Substitutions in a nanobody against Evasin-1

The target is Evasin-1, from Rhipicephalus sanguineus.

Target sequence: EDDEDYGDLGGCPFLVAENKTGYPTIVACKQDCNGTTETAPNGTRCFSIGDEGLRRMTANLPYDCPLGQCSNGDCIPKETYEVCYRRNWRDKKN

Starting nanobody binder, numbered sequentially along the chain: QVQLQESGGGLVQAGGSLRLSCTTSGFTVSSYTMSWFRQAPGEEREFVGAILALTGAADYADSVKGRFTISRDNAKNTFYLQMNSLKTEDTAVYYCARLAGKEVGGPFDVWGQGTQVTVSS

A model of the two together, with the target as the first chain:
Amino acid sequence: EDDEDYGDLGGCPFLVAENKTGYPTIVACKQDCNGTTETAPNGTRCFSIGDEGLRRMTANLPYDCPLGQCSNGDCIPKETYEVCYRRNWRDKKN
Amino acid sequence: QVQLQESGGGLVQAGGSLRLSCTTSGFTVSSYTMSWFRQAPGEEREFVGAILALTGAADYADSVKGRFTISRDNAKNTFYLQMNSLKTEDTAVYYCARLAGKEVGGPFDVWGQGTQVTVSS
Repeated sequence: EDDEDYGDLGGCPFLVAENKTGYPTIVACKQDCNGTTETAPNGTRCFSIGDEGLRRMTANLPYDCPLGQCSNGDCIPKETYEVCYRRNWRDKKN
Repeated sequence: QVQLQESGGGLVQAGGSLRLSCTTSGFTVSSYTMSWFRQAPGEEREFVGAILALTGAADYADSVKGRFTISRDNAKNTFYLQMNSLKTEDTAVYYCARLAGKEVGGPFDVWGQGTQVTVSS
């Protein structure tokens, strides 16, 4: 896929899973964008499923998603789960 | 062998109720996310609802929310769909299904044979 400069001087998009009402939560605490790594702030809420876990989800079906917090680029699981969904993210660049 | 068998379908008047059962064997029902789907003739199979293994949450398609309730009886290894306030558009073959594995993602890998629900006006 052609790269875009999501850093608009600093960032690239983190992939998200959503709760039932559409609230987004990132699925990885690092993103590599054209050789540059963006890291989510420590303490950011995340699902510890990764980009590949998100890709494996069937769109719009509910899943038990392991909740965690970002720490130095890693989503550290908290041993709790929330219901989350992959929405039609095929419409986003991946 | 892992098997699912639906029962409880039939003919019911609009506004009525039915309870579908999914009897499972070869696995512990509470260890997997279990779901109901339905398919009307000429339509794609439609998600109806699920009960999630880890959170224990039940989730439903908007078209049935408030009218349908999913439950399970772990002692009987059985999974249920209570359908109230039935409408003619609920007419379909109903299938129970098990999500593969416990990790996020993946297909539903075991399906029942289906049970017909017909709602007459």

All structures and binding outcomes here are computed predictions, and none comes from an experiment.

1. How is the binder's Leu99Ser substitution, in CDR3, predicted to alter its interaction with the target? It leaves the modelled interaction about the same. Leu99 rests against target Tyr63, whereas the small, polar serine finds no lasting contact. A new hydrogen bond from the backbone of binder Gly106 to that tyrosine may offset the loss. The starting design remains the reference, the best design so far and the basis of the next trial.

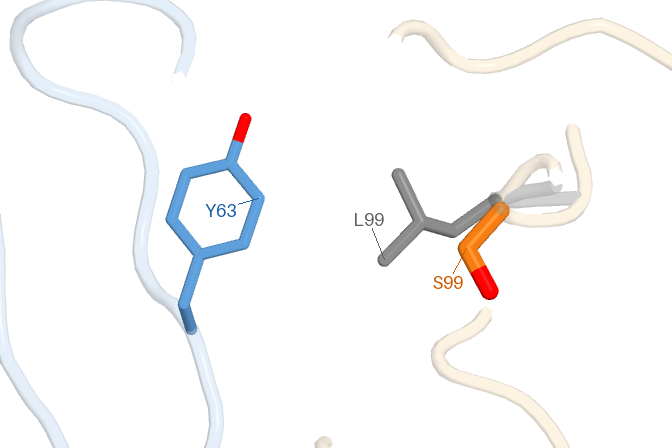
Leu99Ser beside target Tyr63, with the old side chain in gray, the new one in orange and the target in blue. Only one of the repeated predictions is pictured each time, with dashes for its possible hydrogen bonds; a bond that most other predictions lack is treated as absent in the text.

2. Is there any binding penalty from Gly106Ser, also in CDR3? Yes, a penalty is predicted. Gly106 only grazes target Arg56 and Tyr63, and the serine variant cannot be placed reliably, so contacts do not explain the result. The loop may need glycine's small size or backbone freedom here. Gly106 stays.

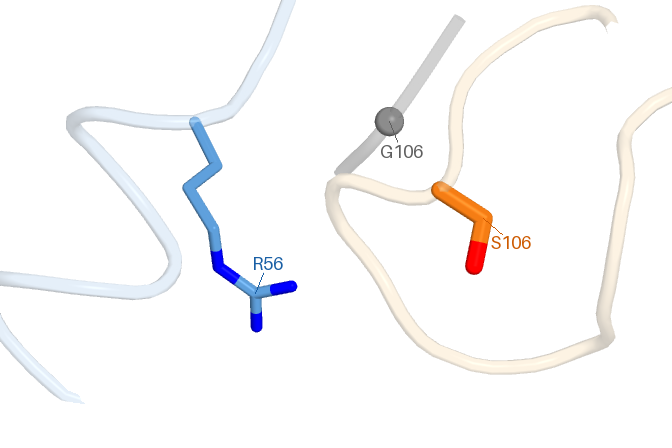
Gly106Ser, shown with target Arg56.

3. Would Val104Ile, in CDR3, likely compromise the binder's hold on the target? Unlikely; the predicted hold stays much the same. Valine lies against target Ile49, Met57, Tyr63 and Cys65. Isoleucine keeps the first two and trades the others for target Pro66, while a few contacts shift elsewhere. This largely nonpolar patch seems to accept either branched side chain, and the reference keeps valine.

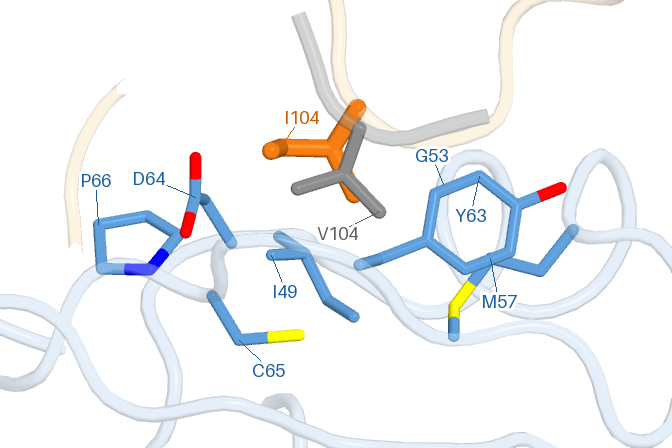
Val104Ile among target residues including Ile49, Met57, Tyr63, Cys65 and Pro66.

4. Would one anticipate the CDR2 variant Leu54Arg to bind less well than the reference? No, comparable binding is predicted. Both residues hydrogen-bond to target Asp64 through their backbone and lean on target Asp64 and Tyr81. Arginine's hydrocarbon stem plausibly stands in for leucine, but its charge forms no salt bridge with the aspartate. The reference is unchanged.

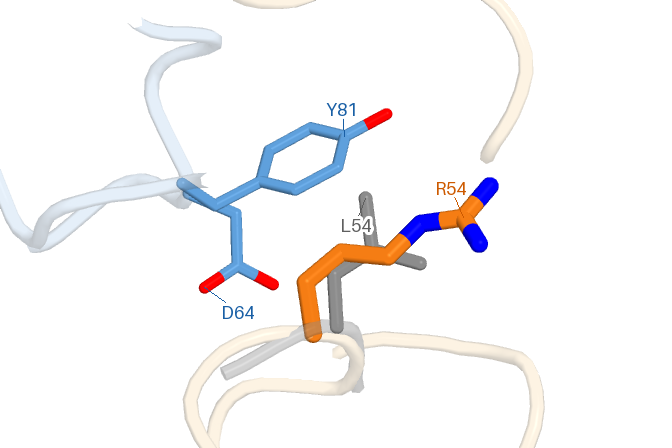
Leu54Arg with target Asp64 and Tyr81.

5. What does Thr55Leu, in CDR2, do to the interaction between binder and target? The computed interaction is essentially unaltered. Threonine hydrogen-bonds to target Asp64 through both backbone and side chain, and touches target Tyr81 and Glu82. Leucine loses the side-chain bond but adds packing against target Asp64 and Val83, apparently an even exchange. Thr55 is retained.

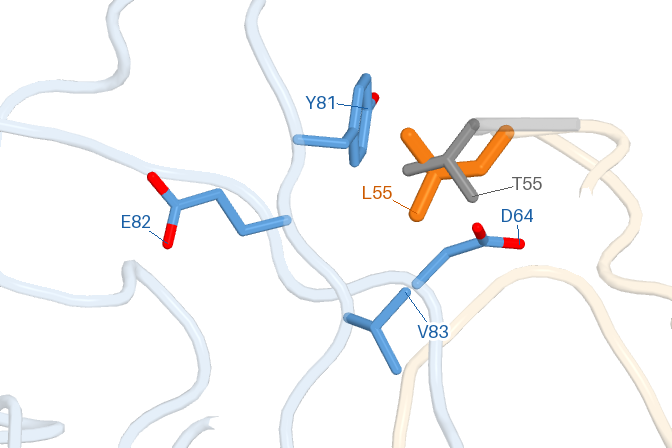
Thr55Leu with target Asp64, Tyr81, Glu82 and Val83.

6. Does Asp59Met, in CDR2, carry any binding penalty? Yes, a large one is predicted. Asp59 forms a salt bridge with target Lys20, hydrogen-bonds to target Tyr85 and sits against target Pro62. The methionine variant yields no trustworthy bound structure. A neutral side chain cannot replace the carboxylate's charge pairing, which is a likely reason for the drop. Asp59 stays.

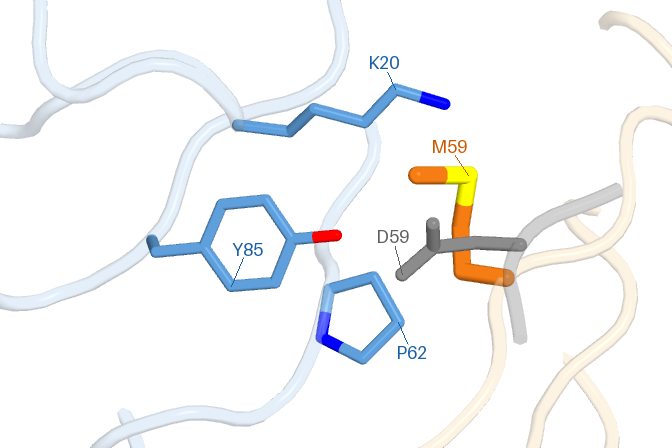
Asp59Met with target Lys20, Pro62 and Tyr85.

7. Is Leu99Tyr, in CDR3, likely to compromise the binder's hold? No; the hold is predicted to tighten. Leucine and tyrosine both lie against target Tyr63, so the gain comes with no new partner. An aromatic ring with a polar hydroxyl may simply suit that surface better, though the contacts do not establish this. The Tyr99 design becomes the reference.

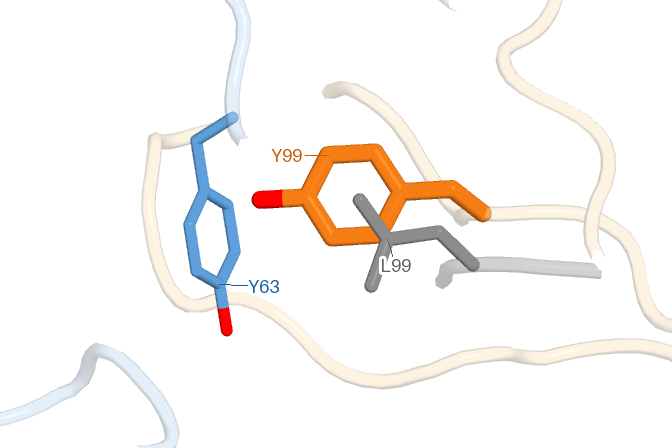
Leu99Tyr beside target Tyr63.

8. Should the CDR2 variant Leu52Val be expected to bind less well than the reference? Yes, much weaker binding is expected. Leu52 spans target Pro62, Asp64 and Val83, touching both the strand around Asp64 and the one around Val83. With valine, the binder's placement is uncertain. The shorter side chain, branched close to the backbone, probably cannot fill the same space. Leu52 is kept.

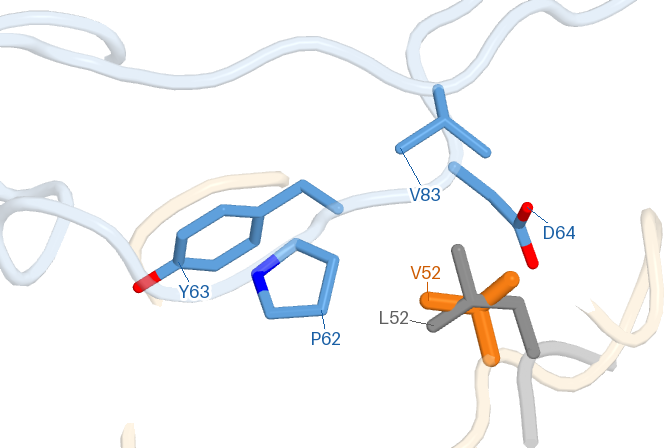
Leu52Val with target Pro62, Tyr63, Asp64 and Val83.

9. How does Tyr99Lys, in CDR3, alter the interaction with the target? It makes little difference to the predicted interaction. Lysine still lies against target Tyr63, presumably using its long hydrocarbon stem, and binder Leu52 also picks up contact with that residue. An aromatic ring therefore does not appear essential at this position. With nothing gained, the reference keeps Tyr99.

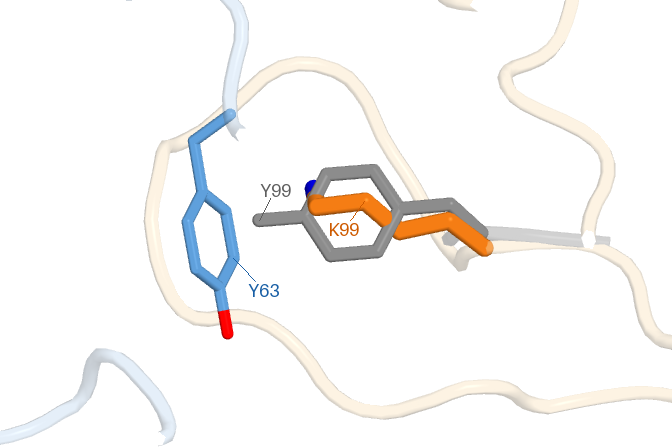
Tyr99Lys beside target Tyr63.

10. Any binding penalty from Glu103Tyr, in CDR3? Yes, the prediction shows a penalty. Glu103 rests on target Arg56 and forms a salt bridge with it. Tyrosine instead meets target Asp64 and Tyr81, with a hydrogen bond between its backbone and the aspartate's. Binder Val104 gains target Pro66 but leaves target Met57, Tyr63 and Cys65. Removing the charge pair seems to let the loop slip out of place, and Glu103 stays.

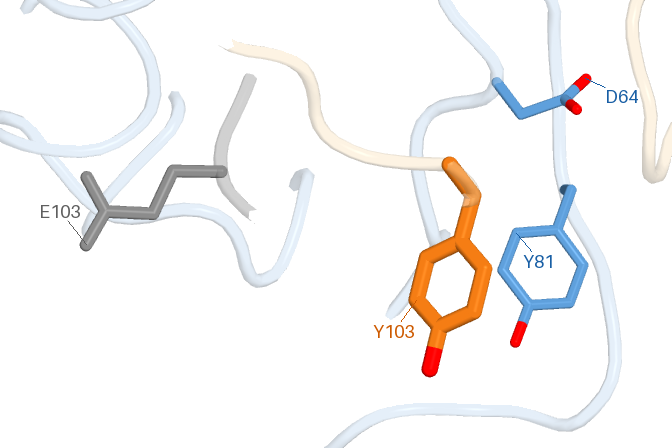
Glu103Tyr with target Asp64 and Tyr81, the old binder superimposed on the new pose.

11. Would Thr55Met, in CDR2, likely loosen the binder's hold? Yes, the modelled hold is severely compromised. In the reference, Thr55 hydrogen-bonds to target Asp64 and fits against target Tyr81, Glu82 and Val83. No dependable arrangement emerges for the variant. Losing the hydroxyl is unlikely to be the whole reason, since leucine is tolerated in the starting design; methionine's longer, unbranched shape may fit poorly. The reference keeps threonine.

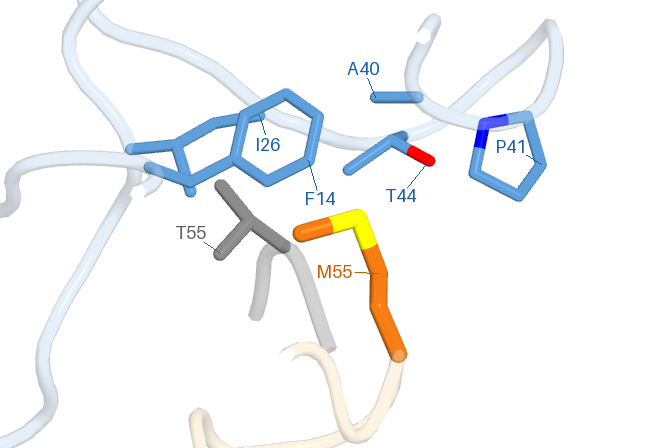
Thr55Met with target Phe14, Ile26, Ala40, Pro41 and Thr44, the old binder superimposed on the new pose.

12. Would one anticipate weaker binding from the CDR3 variant Glu103Trp than from the reference? Yes, far weaker binding is predicted. Tryptophan cannot reproduce glutamate's salt bridge to target Arg56, and the variant's structure is too uncertain for new contacts to be assigned. Together with the tyrosine result, this suggests that the position prefers an acid to a bulky aromatic ring. Glu103 is retained.

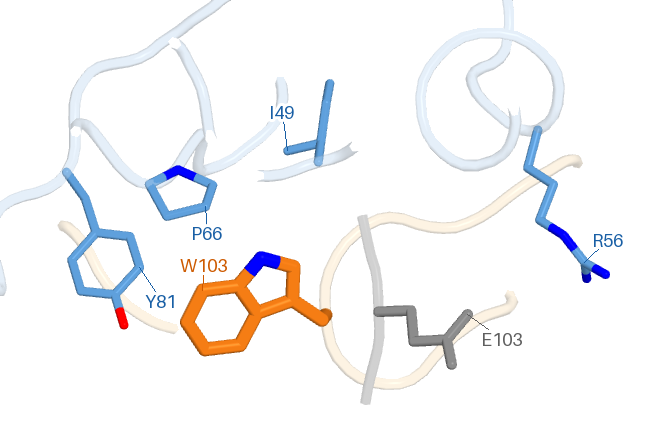
Glu103Trp with target Ile49, Arg56, Pro66 and Tyr81.

13. How does Thr33Ser, in CDR1, change the interaction between binder and target? The predicted interaction is enhanced. Both residues only brush target Asp64, although binder Leu52 gains contact with target Tyr63. Dropping a methyl group while keeping the hydroxyl may give neighbouring residues room to settle, but the contacts leave the cause unclear. Ser33 joins Tyr99 in the new reference.

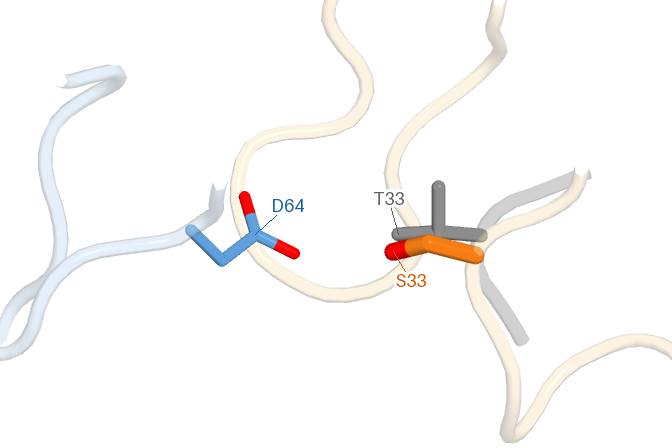
Thr33Ser beside target Asp64.

14. Is there a binding cost to Gly105Tyr, in CDR3? None is predicted, and no bonus either. Glycine's backbone hydrogen-bonds to that of target Met57. Tyrosine instead bonds to the backbone of target Asp64 and spreads over target Ile49, Gly53, Met57, Tyr63 and Asp64. However, binder Glu103 loses its salt bridge, and binder Val104 loses both its contact with target Ile49 and its backbone bond to target Arg56. Gains and losses appear to cancel, and Gly105 stays.

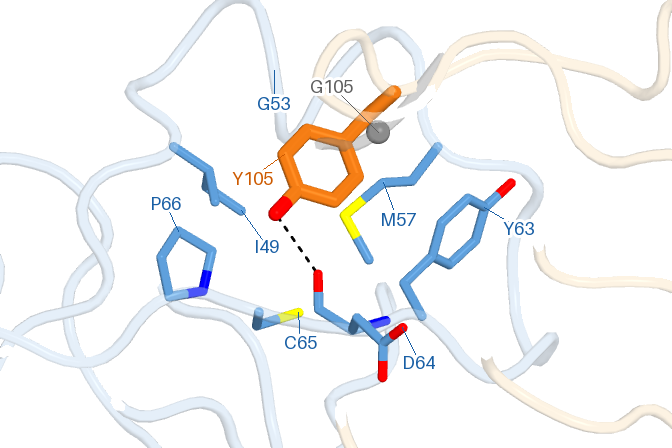
Gly105Tyr among target residues including Ile49, Gly53, Met57, Tyr63 and Asp64.

15. Would Leu54Lys, in CDR2, likely compromise the hold on the target? Unlikely; the computed hold tightens slightly. Lysine preserves the backbone bond to target Asp64 and the packing against target Asp64 and Tyr81, while binder Thr55 loses its packing against that aspartate. A positive charge near an acid might help, but no salt bridge appears and arginine brings no gain in trial 4, so the small benefit remains unexplained. Lys54 enters the reference.

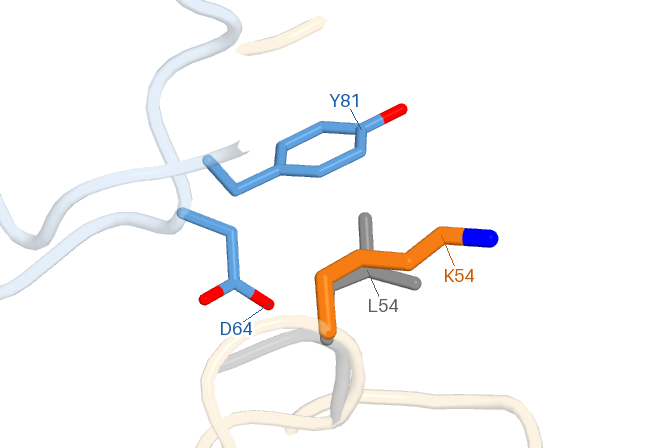
Leu54Lys with target Asp64 and Tyr81.

16. Is the CDR3 variant Gly105Lys expected to bind less well than the reference? Yes, weaker binding is expected. In this reference, glycine lightly touches target Gly53, Arg56, Met57 and Tyr63, whereas lysine only skims Arg56. Binder Lys102 gains contacts with target Ser48, Ile49 and Arg56, but binder Val104 loses target Ile49. Unlike tyrosine, lysine may disturb the loop without adding packing of its own, and it brings like charges together. Gly105 is kept.

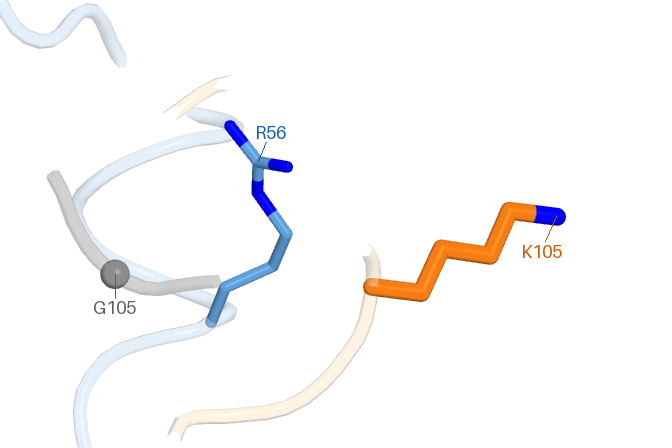
Gly105Lys with target Arg56, the old binder superimposed on the new pose.

17. How does Asp59Met alter the interaction now that the binder carries Ser33, Lys54 and Tyr99? The predicted interaction is diminished, though less sharply than in trial 6. This time methionine settles against target Lys20, Pro62 and Val83, but the salt bridge to Lys20 and the hydrogen bond to target Tyr85 are gone. Nonpolar contact seems a poor replacement for these polar links, and Asp59 remains.

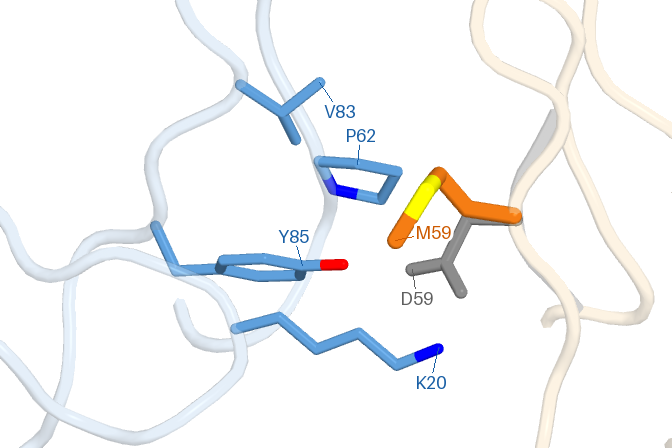
Asp59Met with target Lys20, Pro62, Val83 and Tyr85.

18. Does Tyr99Ser, in CDR3, bring any binding penalty? Yes, a penalty is computed. Here Tyr99 lies against target Tyr63 and hydrogen-bonds to the backbone of target Pro62. Serine, probably too short to reach, makes no stable contact, and binder Ser33 loses a hydrogen bond that it makes to target Asp64 in this reference. The result agrees with earlier trials, in which serine matches leucine and tyrosine surpasses it. Tyr99 stays.

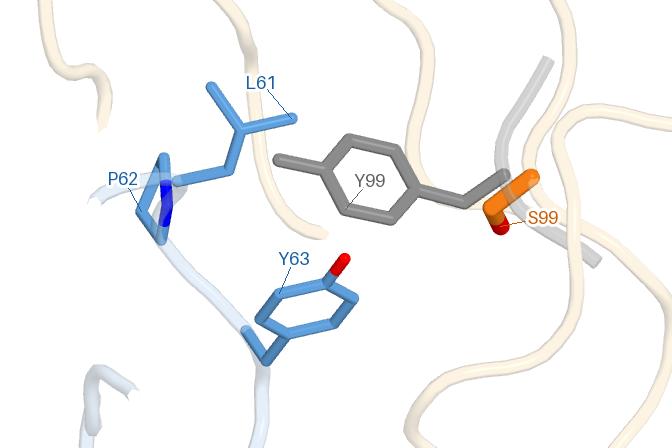
Tyr99Ser with target Leu61, Pro62 and Tyr63.

19. Would Glu103Tyr likely compromise the hold of the present reference? Yes, the hold is again predicted to weaken. The salt bridge and packing with target Arg56 disappear, and tyrosine makes only glancing contact with target Asp64. Binder Val104 and Gly106 gain backbone hydrogen bonds to target Asp64 and Tyr63, respectively, while binder Ser33 loses its bond to that aspartate. The new bonds apparently do not repay the losses, and Glu103 is kept.

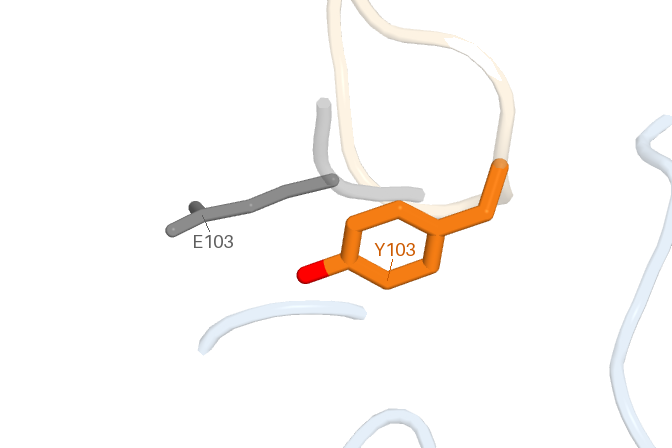
Glu103Tyr with the old binder superimposed on the new pose and no target residue near enough to be drawn.

The best design overall is the reference from trial 15, which carries Thr33Ser, Leu54Lys and Leu99Tyr. It is predicted to bind far better than the starting design, and its interface is modelled with moderate confidence.

Final binder sequence: QVQLQESGGGLVQAGGSLRLSCTTSGFTVSSYSMSWFRQAPGEEREFVGAILAKTGAADYADSVKGRFTISRDNAKNTFYLQMNSLKTEDTAVYYCARYAGKEVGGPFDVWGQGTQVTVSS

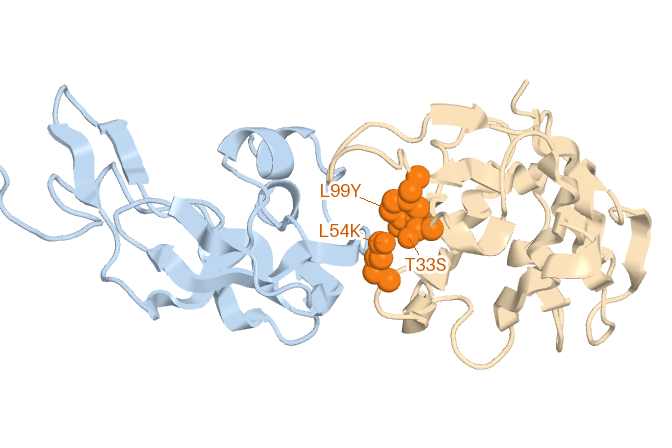
The whole final complex, with the target in pale blue, the binder in pale orange and the side chains from Thr33Ser, Leu54Lys and Leu99Tyr as orange spheres.

The predictions favor a binder that surrounds target Asp64 with hydrogen bonds, from the backbone of binder residues 53 to 55 and the hydroxyls of Ser33 and Thr55. Nonpolar contacts flank these bonds. Binder Leu52 covers target Pro62 to Asp64 and Val83, while valine or isoleucine at binder position 104 meets target Ile49 and Met57. Binder Phe47 and Phe108 both lie against target Leu61, though neither is varied in these trials.

They also favor two acids on the binder, Asp59 facing target Lys20 and Tyr85, and Glu103 facing target Arg56. Binder position 99 does best with a long, polar-tipped side chain against target Tyr63, either tyrosine or lysine. Serine is preferred to threonine at binder position 33, and position 54 accepts leucine, arginine or lysine, with a slight predicted edge for lysine over leucine.

The binder changes that the predictions disfavor are replacing either acid with a nonpolar or aromatic residue, shortening Leu52 to valine, and placing methionine at 55, lysine at 105 or serine at 106. Extra packing, as from Leu55 or Tyr105, brings no predicted gain where it comes at the cost of existing bonds.